# Reading the interface between a minibinder and a LytTR-type domain

The target was a bacterial HTH LytTR-type domain-containing protein, possibly represented here by a single domain, and the binder was a 65-residue minibinder. All structures and outcomes were computed, not measured by experiment.

Target sequence: MARLLAPASTAPAAPPLRWIRASSGELTHQVPVDQVLYFQADDKYTVVRTAQAEHLIRTPILELAAQLDPQQFQQVHRSTLVNLAALAGTRRDEASRLWLRLHGVAQELPVSRAYVHLFRAM

Starting binder: DDDDDFDRYMRYDRFRRIVRDGRFLKYEGDAFYFRLRDGTIRPVRISRREFRRYFPREYRRVFRQ

In silico complex, binder last:
Amino acid sequence: MARLLAPASTAPAAPPLRWIRASSGELTHQVPVDQVLYFQADDKYTVVRTAQAEHLIRTPILELAAQLDPQQFQQVHRSTLVNLAALAGTRRDEASRLWLRLHGVAQELPVSRAYVHLFRAM
Amino acid sequence: DDDDDFDRYMRYDRFRRIVRDGRFLKYEGDAFYFRLRDGTIRPVRISRREFRRYFPREYRRVFRQ
Repeated sequence: MARLLAPASTAPAAPPLRWIRASSGELTHQVPVDQVLYFQADDKYTVVRTAQAEHLIRTPILELAAQLDPQQFQQVHRSTLVNLAALAGTRRDEASRLWLRLHGVAQELPVSRAYVHLFRAM
Repeated sequence: DDDDDFDRYMRYDRFRRIVRDGRFLKYEGDAFYFRLRDGTIRPVRISRREFRRYFPREYRRVFRQ
């Protein structure tokens, strides 16, 4: 019997994370995913940025990308996932590098060349 | 490569901002918490030796018994 007659037995993916749990010793902060403006790798930790604070977690960017809603969070750099709802605009510099501007955050985030196509003008 | 340059810049920039602009708040859960000039609270996992080097007054406040 050909395997084409049996459908793939792939279970549905788990629902996207709704909370980020950021532990610091005995304390655990439960951060609603919707409050996260971006995630950014920093050495052995991932920075979780909200409007007024940063938290540290050990989950790598790639693993986070797999657990977050891809319509809500977009990887824009090997080290960076951005909440698309926080996106205020884009800017190109003199070298044609693409930068993201976010609501409530003064620091712009660079877009690596692998992801520039996601922000092409229509 | 812009990606490698960005990673190097971000590591440097995060620490530079803490040293230049950070106001130490507390030591909690093996992280040192700072408030930056824009009001952002930033936790940093550095060694106690590194903390003492850049924040000696604050080090004595936290670790002097």

In the starting model, the binder's third strand ran alongside a target strand. Binder Ile41 made backbone hydrogen bonds with target Gln52 and Glu54, and its neighbours Thr40, Arg42 and Pro43 lay against the same stretch. The binder's acidic N-terminal loop and first helix met a second area, around target His77, Arg78 and Pro110. Further along that helix, Arg14 formed salt bridges with target Asp42 and Glu54.

Each variant was built on, and compared with, the best design so far, called the working design. All mutations were in the binder.

## 1. D4E and E28R

In our computational screen, D4E with E28R was predicted to weaken binding greatly. Both sat in binder loops, where Asp4 had formed a salt bridge with target Arg78 and Glu28 a backbone hydrogen bond with target Ser24. The first mutation lengthened an acid, while the second reversed a charge. No reliable complex emerged, so neither could be singled out.

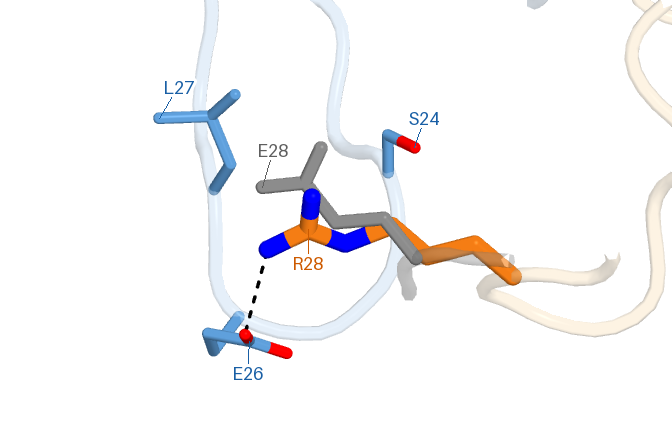
Binder mutation E28R near target Ser24, Glu26 and Leu27, with the old side chain gray, the new one orange and the target's residues blue. Here and below, any dashes link polar atoms that lie close in one sampled model; the text follows the consensus of the predictions, so the two can differ.

## 2. D7P

The computed verdict on D7P was reduced binding. Asp7, in the first helix, had made a salt bridge with target Arg78 and a hydrogen bond to target Ser79. Proline can reproduce neither side-chain interaction and lacks the backbone NH used within a helix. Either deficit could have mattered, but the variant's placement was too uncertain to tell.

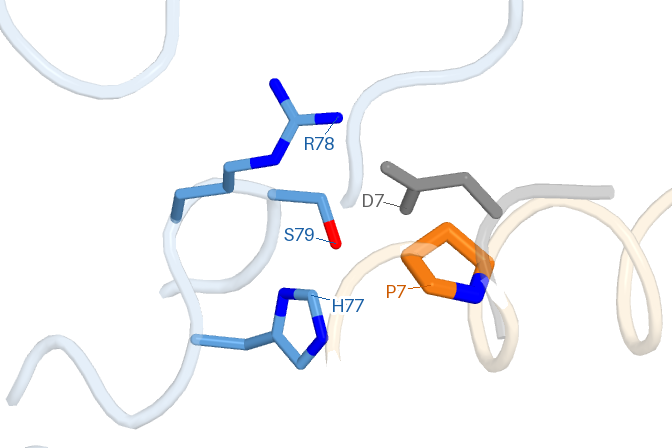
Binder mutation D7P near target His77, Arg78 and Ser79.

## 3. P43N

The P43N variant's predicted affinity for the target decreased sharply. Pro43, in the third strand, had rested against target Glu54, His55 and Leu56, and with asparagine there the model found no dependable arrangement. Proline offers a compact nonpolar ring and restrains the backbone, so a flexible, polar replacement plausibly sacrificed both fit and rigidity.

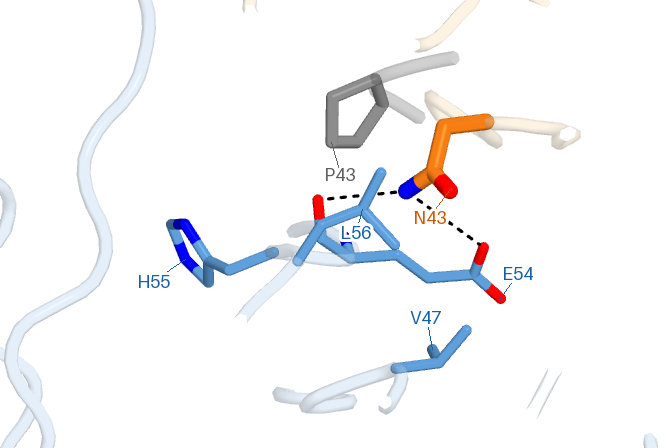
Binder mutation P43N near target Val47, Glu54, His55 and Leu56.

## 4. D3Q and G29N

In the modelled complex, the variant with D3Q and G29N bound far less favorably than the working design. Asp3, in the N-terminal loop, had leaned on target His77 and hydrogen-bonded to it. Gly29, in a later loop, had only grazed target Ser24 and Gly25. Glycine permits turns that other residues can find costly, but without a trustworthy structure the loss could not be assigned to either site.

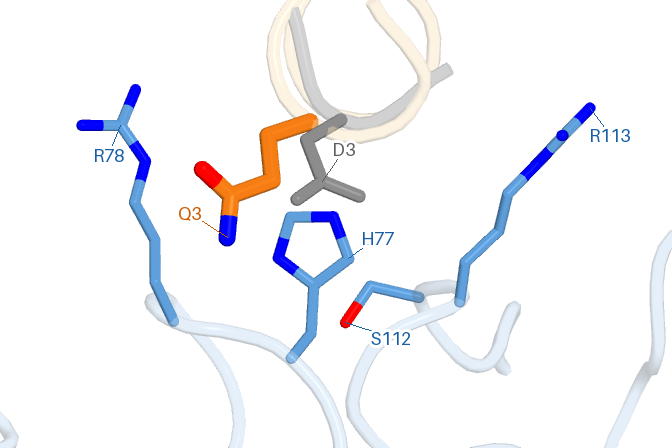
Binder mutation D3Q near target His77, Arg78, Ser112 and Arg113.

## 5. F6Y, I41S and I46M

The variant with F6Y, I41S and I46M was one to drop, with much weaker predicted binding and no reliable placement. Phe6, in the first helix, had lain against target His77 and Pro110, while loop residue Ile46 had no consistent target contact. Ile41 had paired with the target strand. Serine retains the backbone groups for that pairing but favors strands less than isoleucine does, making it one possible cause.

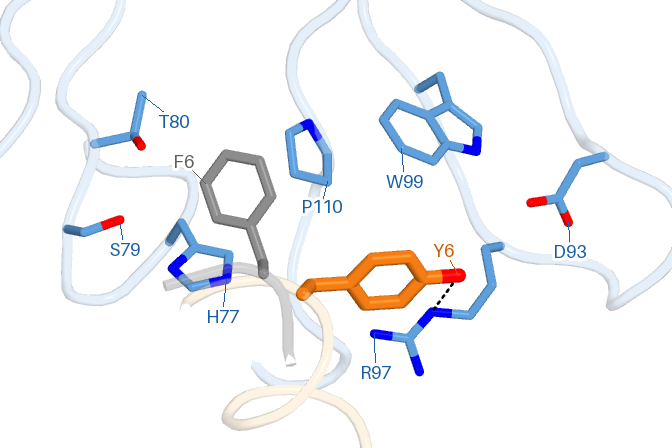
Binder mutation F6Y near target His77, Arg97, Trp99 and Pro110.

## 6. R11N, Y33F and P43E

Our model estimated that R11N, Y33F and P43E together greatly diminished binding. Arg11 in the first helix had only brushed target Asp42, as had Tyr33 in the second strand with target Ser24. P43E removed the proline ring again and put an acid near target Glu54. The complex was too uncertain to interpret, although the result agreed with P43N in suggesting that proline suited this position.

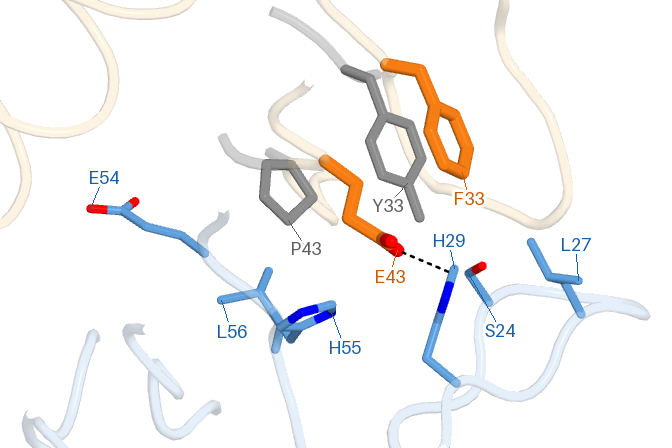
Binder mutations P43E and Y33F with target Ser24, Glu54, His55 and Leu56.

## 7. T40L

In our computational screen, T40L was predicted to strengthen binding greatly. Thr40, in the third strand, had hydrogen-bonded to target Arg49 and touched Ala53. Leucine gave up the hydrogen bond but settled against target Arg49, Gln52, Ala53 and Glu54.

Charged and polar side chains have hydrocarbon stems, and these can form a surface for a nonpolar partner. Covering that surface was apparently worth more than threonine's hydrogen bond. T40L was carried into the working design.

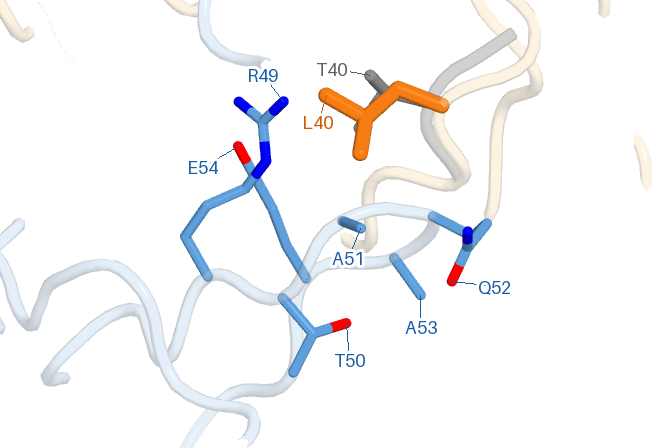
Binder mutation T40L near target Arg49, Gln52, Ala53 and Glu54.

## 8. M10F and I41S

The computed verdict on M10F with I41S was greatly reduced binding. Met10, in the first helix, had touched target Gln107. Ile41 had rested on target Ala53 while pairing with the backbone of Gln52 and Glu54. No credible complex was obtained. Serine at 41 had now appeared in two unfavorable variants, which cast suspicion on it without isolating its effect.

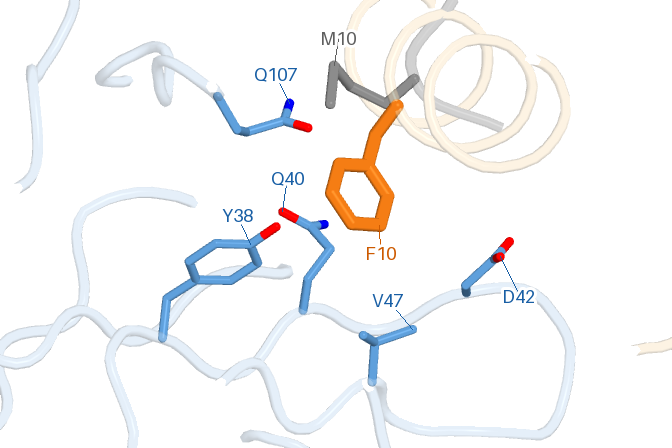
Binder mutation M10F near target Tyr38, Gln40, Val47 and Gln107.

## 9. D3Y, F6W and M10F

With D3Y, F6W and M10F, predicted affinity for the target increased. In the N-terminal loop, Asp3 had lain against target His77 and Arg78, whereas Tyr3 made a backbone hydrogen bond to His77. In the helix, Trp6 kept phenylalanine's contacts with target His77 and Pro110, extended to Gln40, Trp99, Gln107 and Leu109, and hydrogen-bonded to Gln40. Phe10 exchanged methionine's contact with target Gln107 for Tyr38, Gln40 and Val47.

Positions 6 and 10 lie about a helical turn apart, so their larger rings probably covered one continuous surface. All three mutations were kept, and the credit belonged to the set. Phe10 was evidently tolerable here, which pointed further toward I41S as the trouble in variant 8.

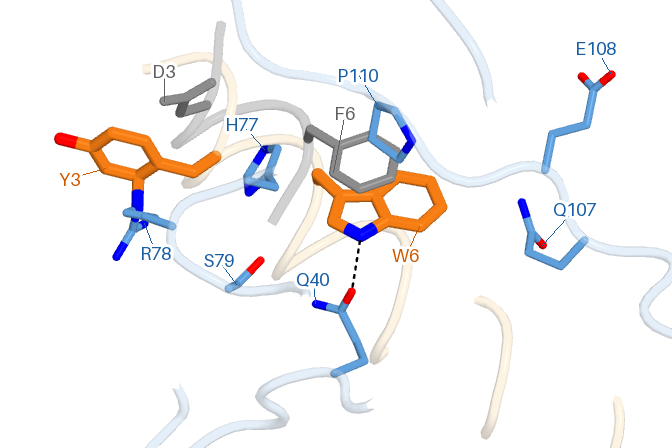
Binder mutations F6W and D3Y near target Gln40, His77, Gln107 and Pro110.

## 10. E28D and V44I

In the modelled complex, the variant with E28D and V44I bound more favorably than the working design. Loop residue Glu28 had touched and hydrogen-bonded to target Ser24. Asp28 did the same, and also met target Gly25 and hydrogen-bonded to its backbone, suggesting that the shorter acid fitted this turn well. In the third strand, Val44 had made no lasting contact, and Ile44 just reached target Leu56. Both mutations were carried forward, with their separate contributions unknown.

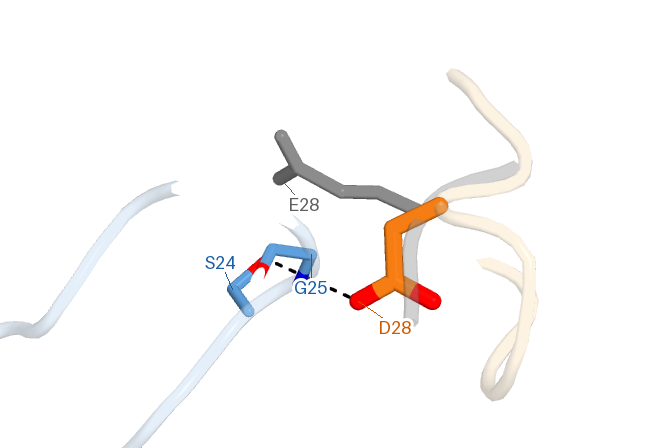
Binder mutation E28D near target Ser24 and Gly25.

## 11. R11T and R17E

The variant with R11T and R17E was another to drop, as predicted binding fell steeply. Both positions were in the first helix. Arg11 by then lay against target Asp42 and formed a salt bridge with it, while Arg17 only skimmed target Gln107. Short, neutral threonine could not preserve that bridge, a plausible cause, but the charge reversal at 17 was not excluded and the new complex was unreliable.

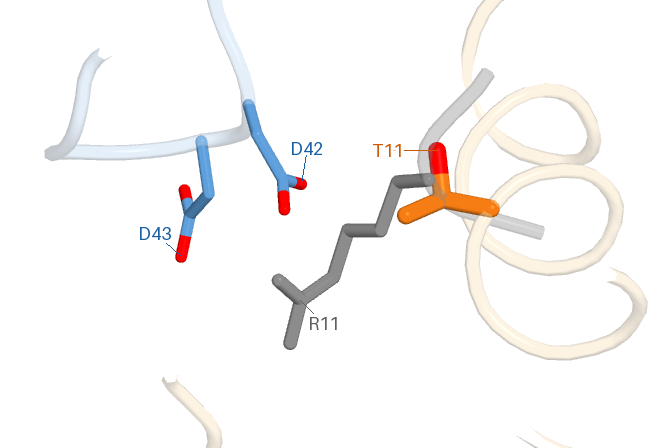
Binder mutation R11T, overlaid on the earlier design's pose, near target Asp42 and Asp43.

## 12. L40D

Our model estimated that L40D greatly diminished binding. In place of leucine's broad contact along the target strand, Asp40 formed a salt bridge with target Arg49 and a hydrogen bond to the backbone of Ala53. Next door, binder Ile41 lost its backbone bond with target Gln52 and its contact with Ala53.

Aspartate is costly to strip of water and is a poor strand former. The new salt bridge apparently could not repay the loss of nonpolar contact and strand pairing.

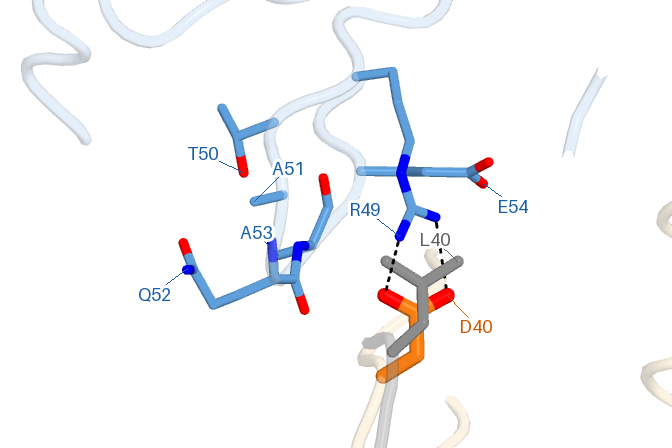
Binder mutation L40D near target Arg49, Gln52, Ala53 and Glu54.

## 13. A31R

In our computational screen, A31R was predicted to weaken binding greatly. Loop residue Ala31 had scarcely reached target Leu56. Arg31 pressed against Leu56 and hydrogen-bonded to the backbones of target Ser23 and Leu56. However, binder Asp28 no longer rested on target Ser24, and binder Arg45 lost Leu56. The long side chain seemed to win its contacts by displacing those of its neighbours.

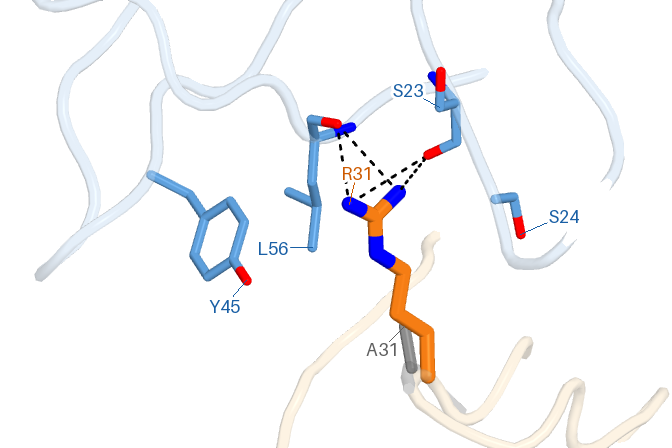
Binder mutation A31R near target Ser23, Ser24, Tyr45 and Leu56.

## 14. L40F and R42Y

The computed verdict on L40F with R42Y was reduced binding. In the third strand, Phe40 retained target Arg49 and Gln52 and reached Ala51, but lost leucine's contacts with Ala53 and Glu54. Tyr42 still touched target Glu54, without arginine's salt bridge. Binder Arg14 also lost its bridge to target Asp42. Removing the positive charge that had sat close to target Arg49 apparently did not offset these losses.

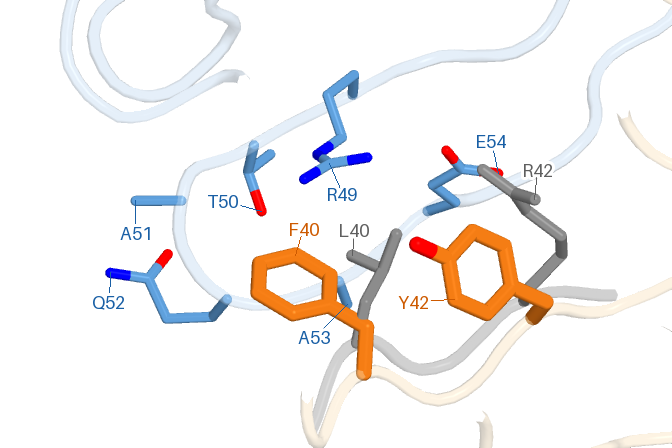
Binder mutations L40F and R42Y near target Arg49, Ala51, Gln52, Ala53 and Glu54.

## 15. Y3H, D13W and G39E

With Y3H, D13W and G39E, predicted affinity decreased sharply. In the working design, Tyr3 by then nestled against target Arg97, Trp99, Pro110 and Val111 and hydrogen-bonded to the backbones of Leu98 and Val111. Helix residue Asp13 and strand residue Gly39 had only fringe contacts, with target Gln107 and Gln52 respectively. Histidine lacks tyrosine's reach and hydroxyl, but with three changes and no dependable structure, that explanation remained tentative.

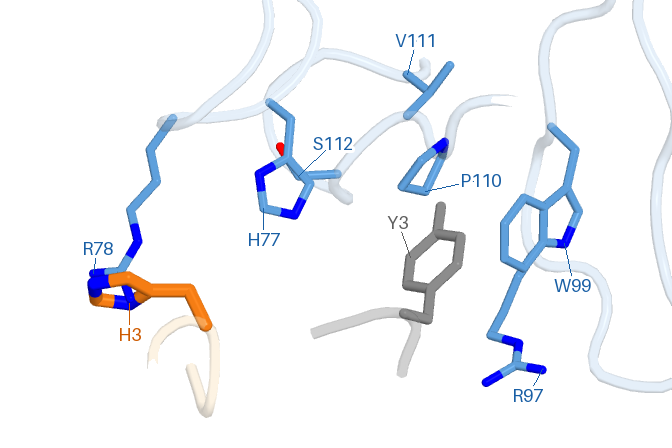
Binder mutation Y3H, overlaid on the earlier design's pose, near target Arg97, Trp99, Pro110 and Val111.

## 16. W6Y, G39N and R45F

In the modelled complex, the variant with W6Y, G39N and R45F bound far less favorably than the working design. Tyr6 kept target Trp99 and Pro110 but lost tryptophan's contacts with His77, Gln107 and Gln40, including the hydrogen bond. Binder Tyr3 also came away from target His77, Arg97 and Trp99. Asn39, like glycine, only grazed target Gln52. Loop residue Phe45 stayed against target Tyr45 and Leu56 without arginine's hydrogen bond to Tyr45. The thinner contact around positions 3 and 6 was a likely contributor.

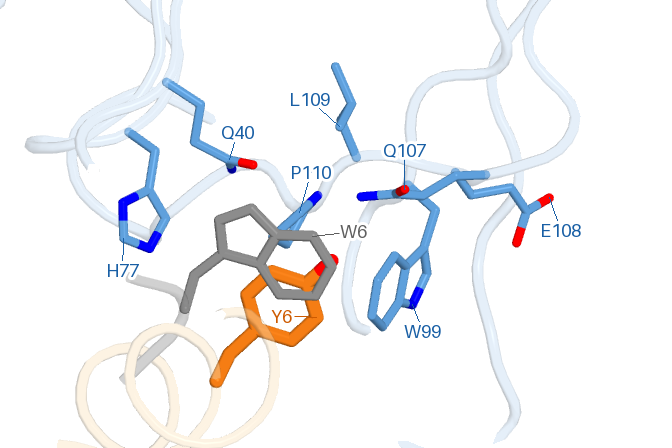
Binder mutation W6Y near target Gln40, His77, Trp99, Gln107 and Pro110.

## 17. Y3I and D7F

The variant with Y3I and D7F was also dropped, with much weaker predicted binding. Ile3 touched target His77, Pro110 and Ser112 but lacked tyrosine's hydrogen bonds and its contacts with Arg97 and Trp99. Asp7 was by then only marginally engaged, and Phe7 moved onto target Gln40, His77 and Pro110, all partners of binder Trp6. Trp6 lost its hydrogen bond to Gln40, and binder Phe10 lost target Tyr38 and Asp42. The added ring may have crowded an already occupied surface.

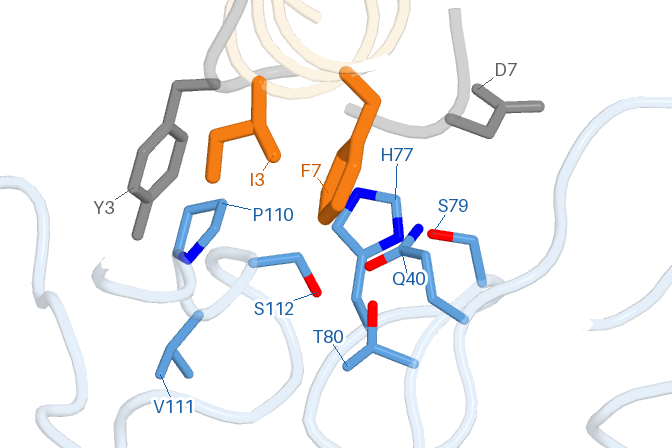
Binder mutations Y3I and D7F near target Gln40, His77, Pro110 and Ser112.

## 18. D7N, L40A and R42F

Our model estimated that D7N, L40A and R42F together greatly diminished binding, and it could not place the binder with confidence. D7N neutralized a helix residue that lightly touched target Gln40, Ala41 and Ser79. In the strand, alanine was too short to cover the surface Leu40 had occupied, and phenylalanine could not replace Arg42's salt bridge with target Glu54. The strand mutations therefore seemed the likelier causes.

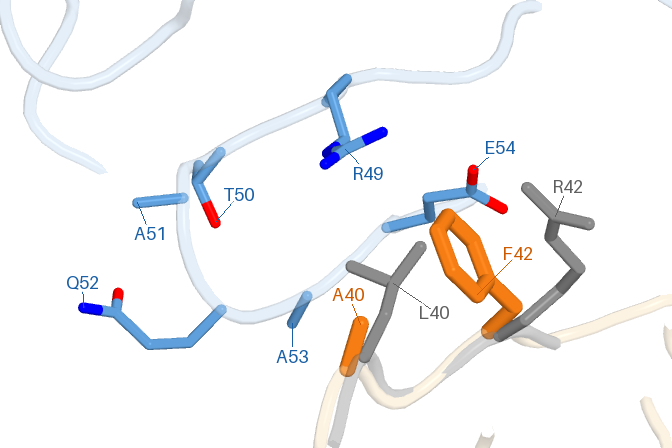
Binder mutations L40A and R42F, overlaid on the earlier design's pose, near target Arg49, Gln52, Ala53 and Glu54.

## 19. F10I

In our computational screen, F10I was predicted to weaken binding greatly. From the first helix, Phe10 had spanned target Tyr38, Gln40, Asp42 and Val47, whereas Ile10 reached only Gln40. Binder Tyr3 also lost its hold on target His77, Arg97 and Trp99. This single mutation suggested that hydrophobicity alone was insufficient, and that the ring's reach helped seat the whole N-terminal segment.

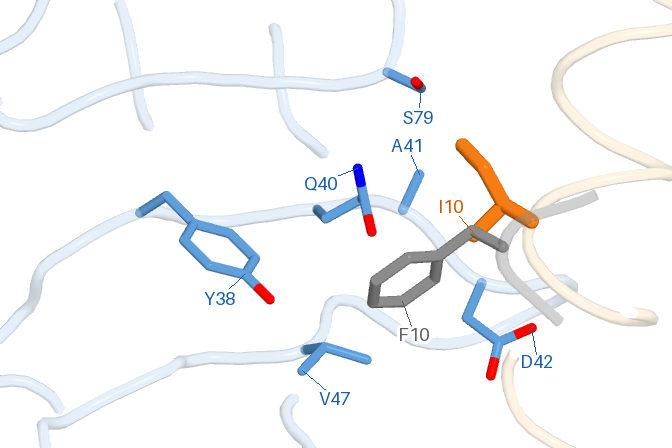
Binder mutation F10I near target Tyr38, Gln40, Asp42 and Val47.

## The resulting design

The best design overall was variant 10, which carried D3Y, F6W, M10F, E28D, T40L and V44I. It was predicted to bind far better than the starting design, and its interface was modelled with confidence.

Final binder: DDYDDWDRYFRYDRFRRIVRDGRFLKYDGDAFYFRLRDGLIRPIRISRREFRRYFPREYRRVFRQ

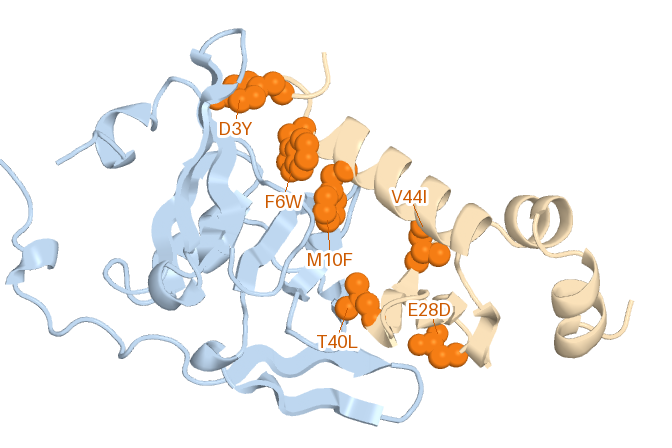
The whole final complex, with the target pale blue, the binder pale orange and the side chains that differ from the start as orange spheres.

## What this target wants from a binder

The predictions favored aromatic residues along the binder's N-terminal loop and helix: Tyr3 toward target Arg97, Trp99 and Val111, Trp6 between Gln40, His77 and Pro110, and Phe10 over Tyr38 and Val47. Of these, only position 10 was tested alone. Beside them, the favored design kept binder Arg11, Arg14 and Arg42 to meet the acidic patch of target Asp42 and Glu54.

Along the paired strand, the predictions favored nonpolar Leu40, strand-forming Ile41 and rigid Pro43, despite the polar look of target residues 49 to 56. Binder Asp28 supplied a short hydrogen-bonding partner for target Ser24 and Gly25.

They argued against an acid at binder position 40, proline at 7, arginine at 31, isoleucine at 10 and polar replacements for Pro43. Less directly, they disfavored serine at 41, smaller residues at 3 and 6, and removal of the arginines facing the acidic patch. New contacts were a poor trade in these models when they disturbed the strand pairing or the neighbouring side chains.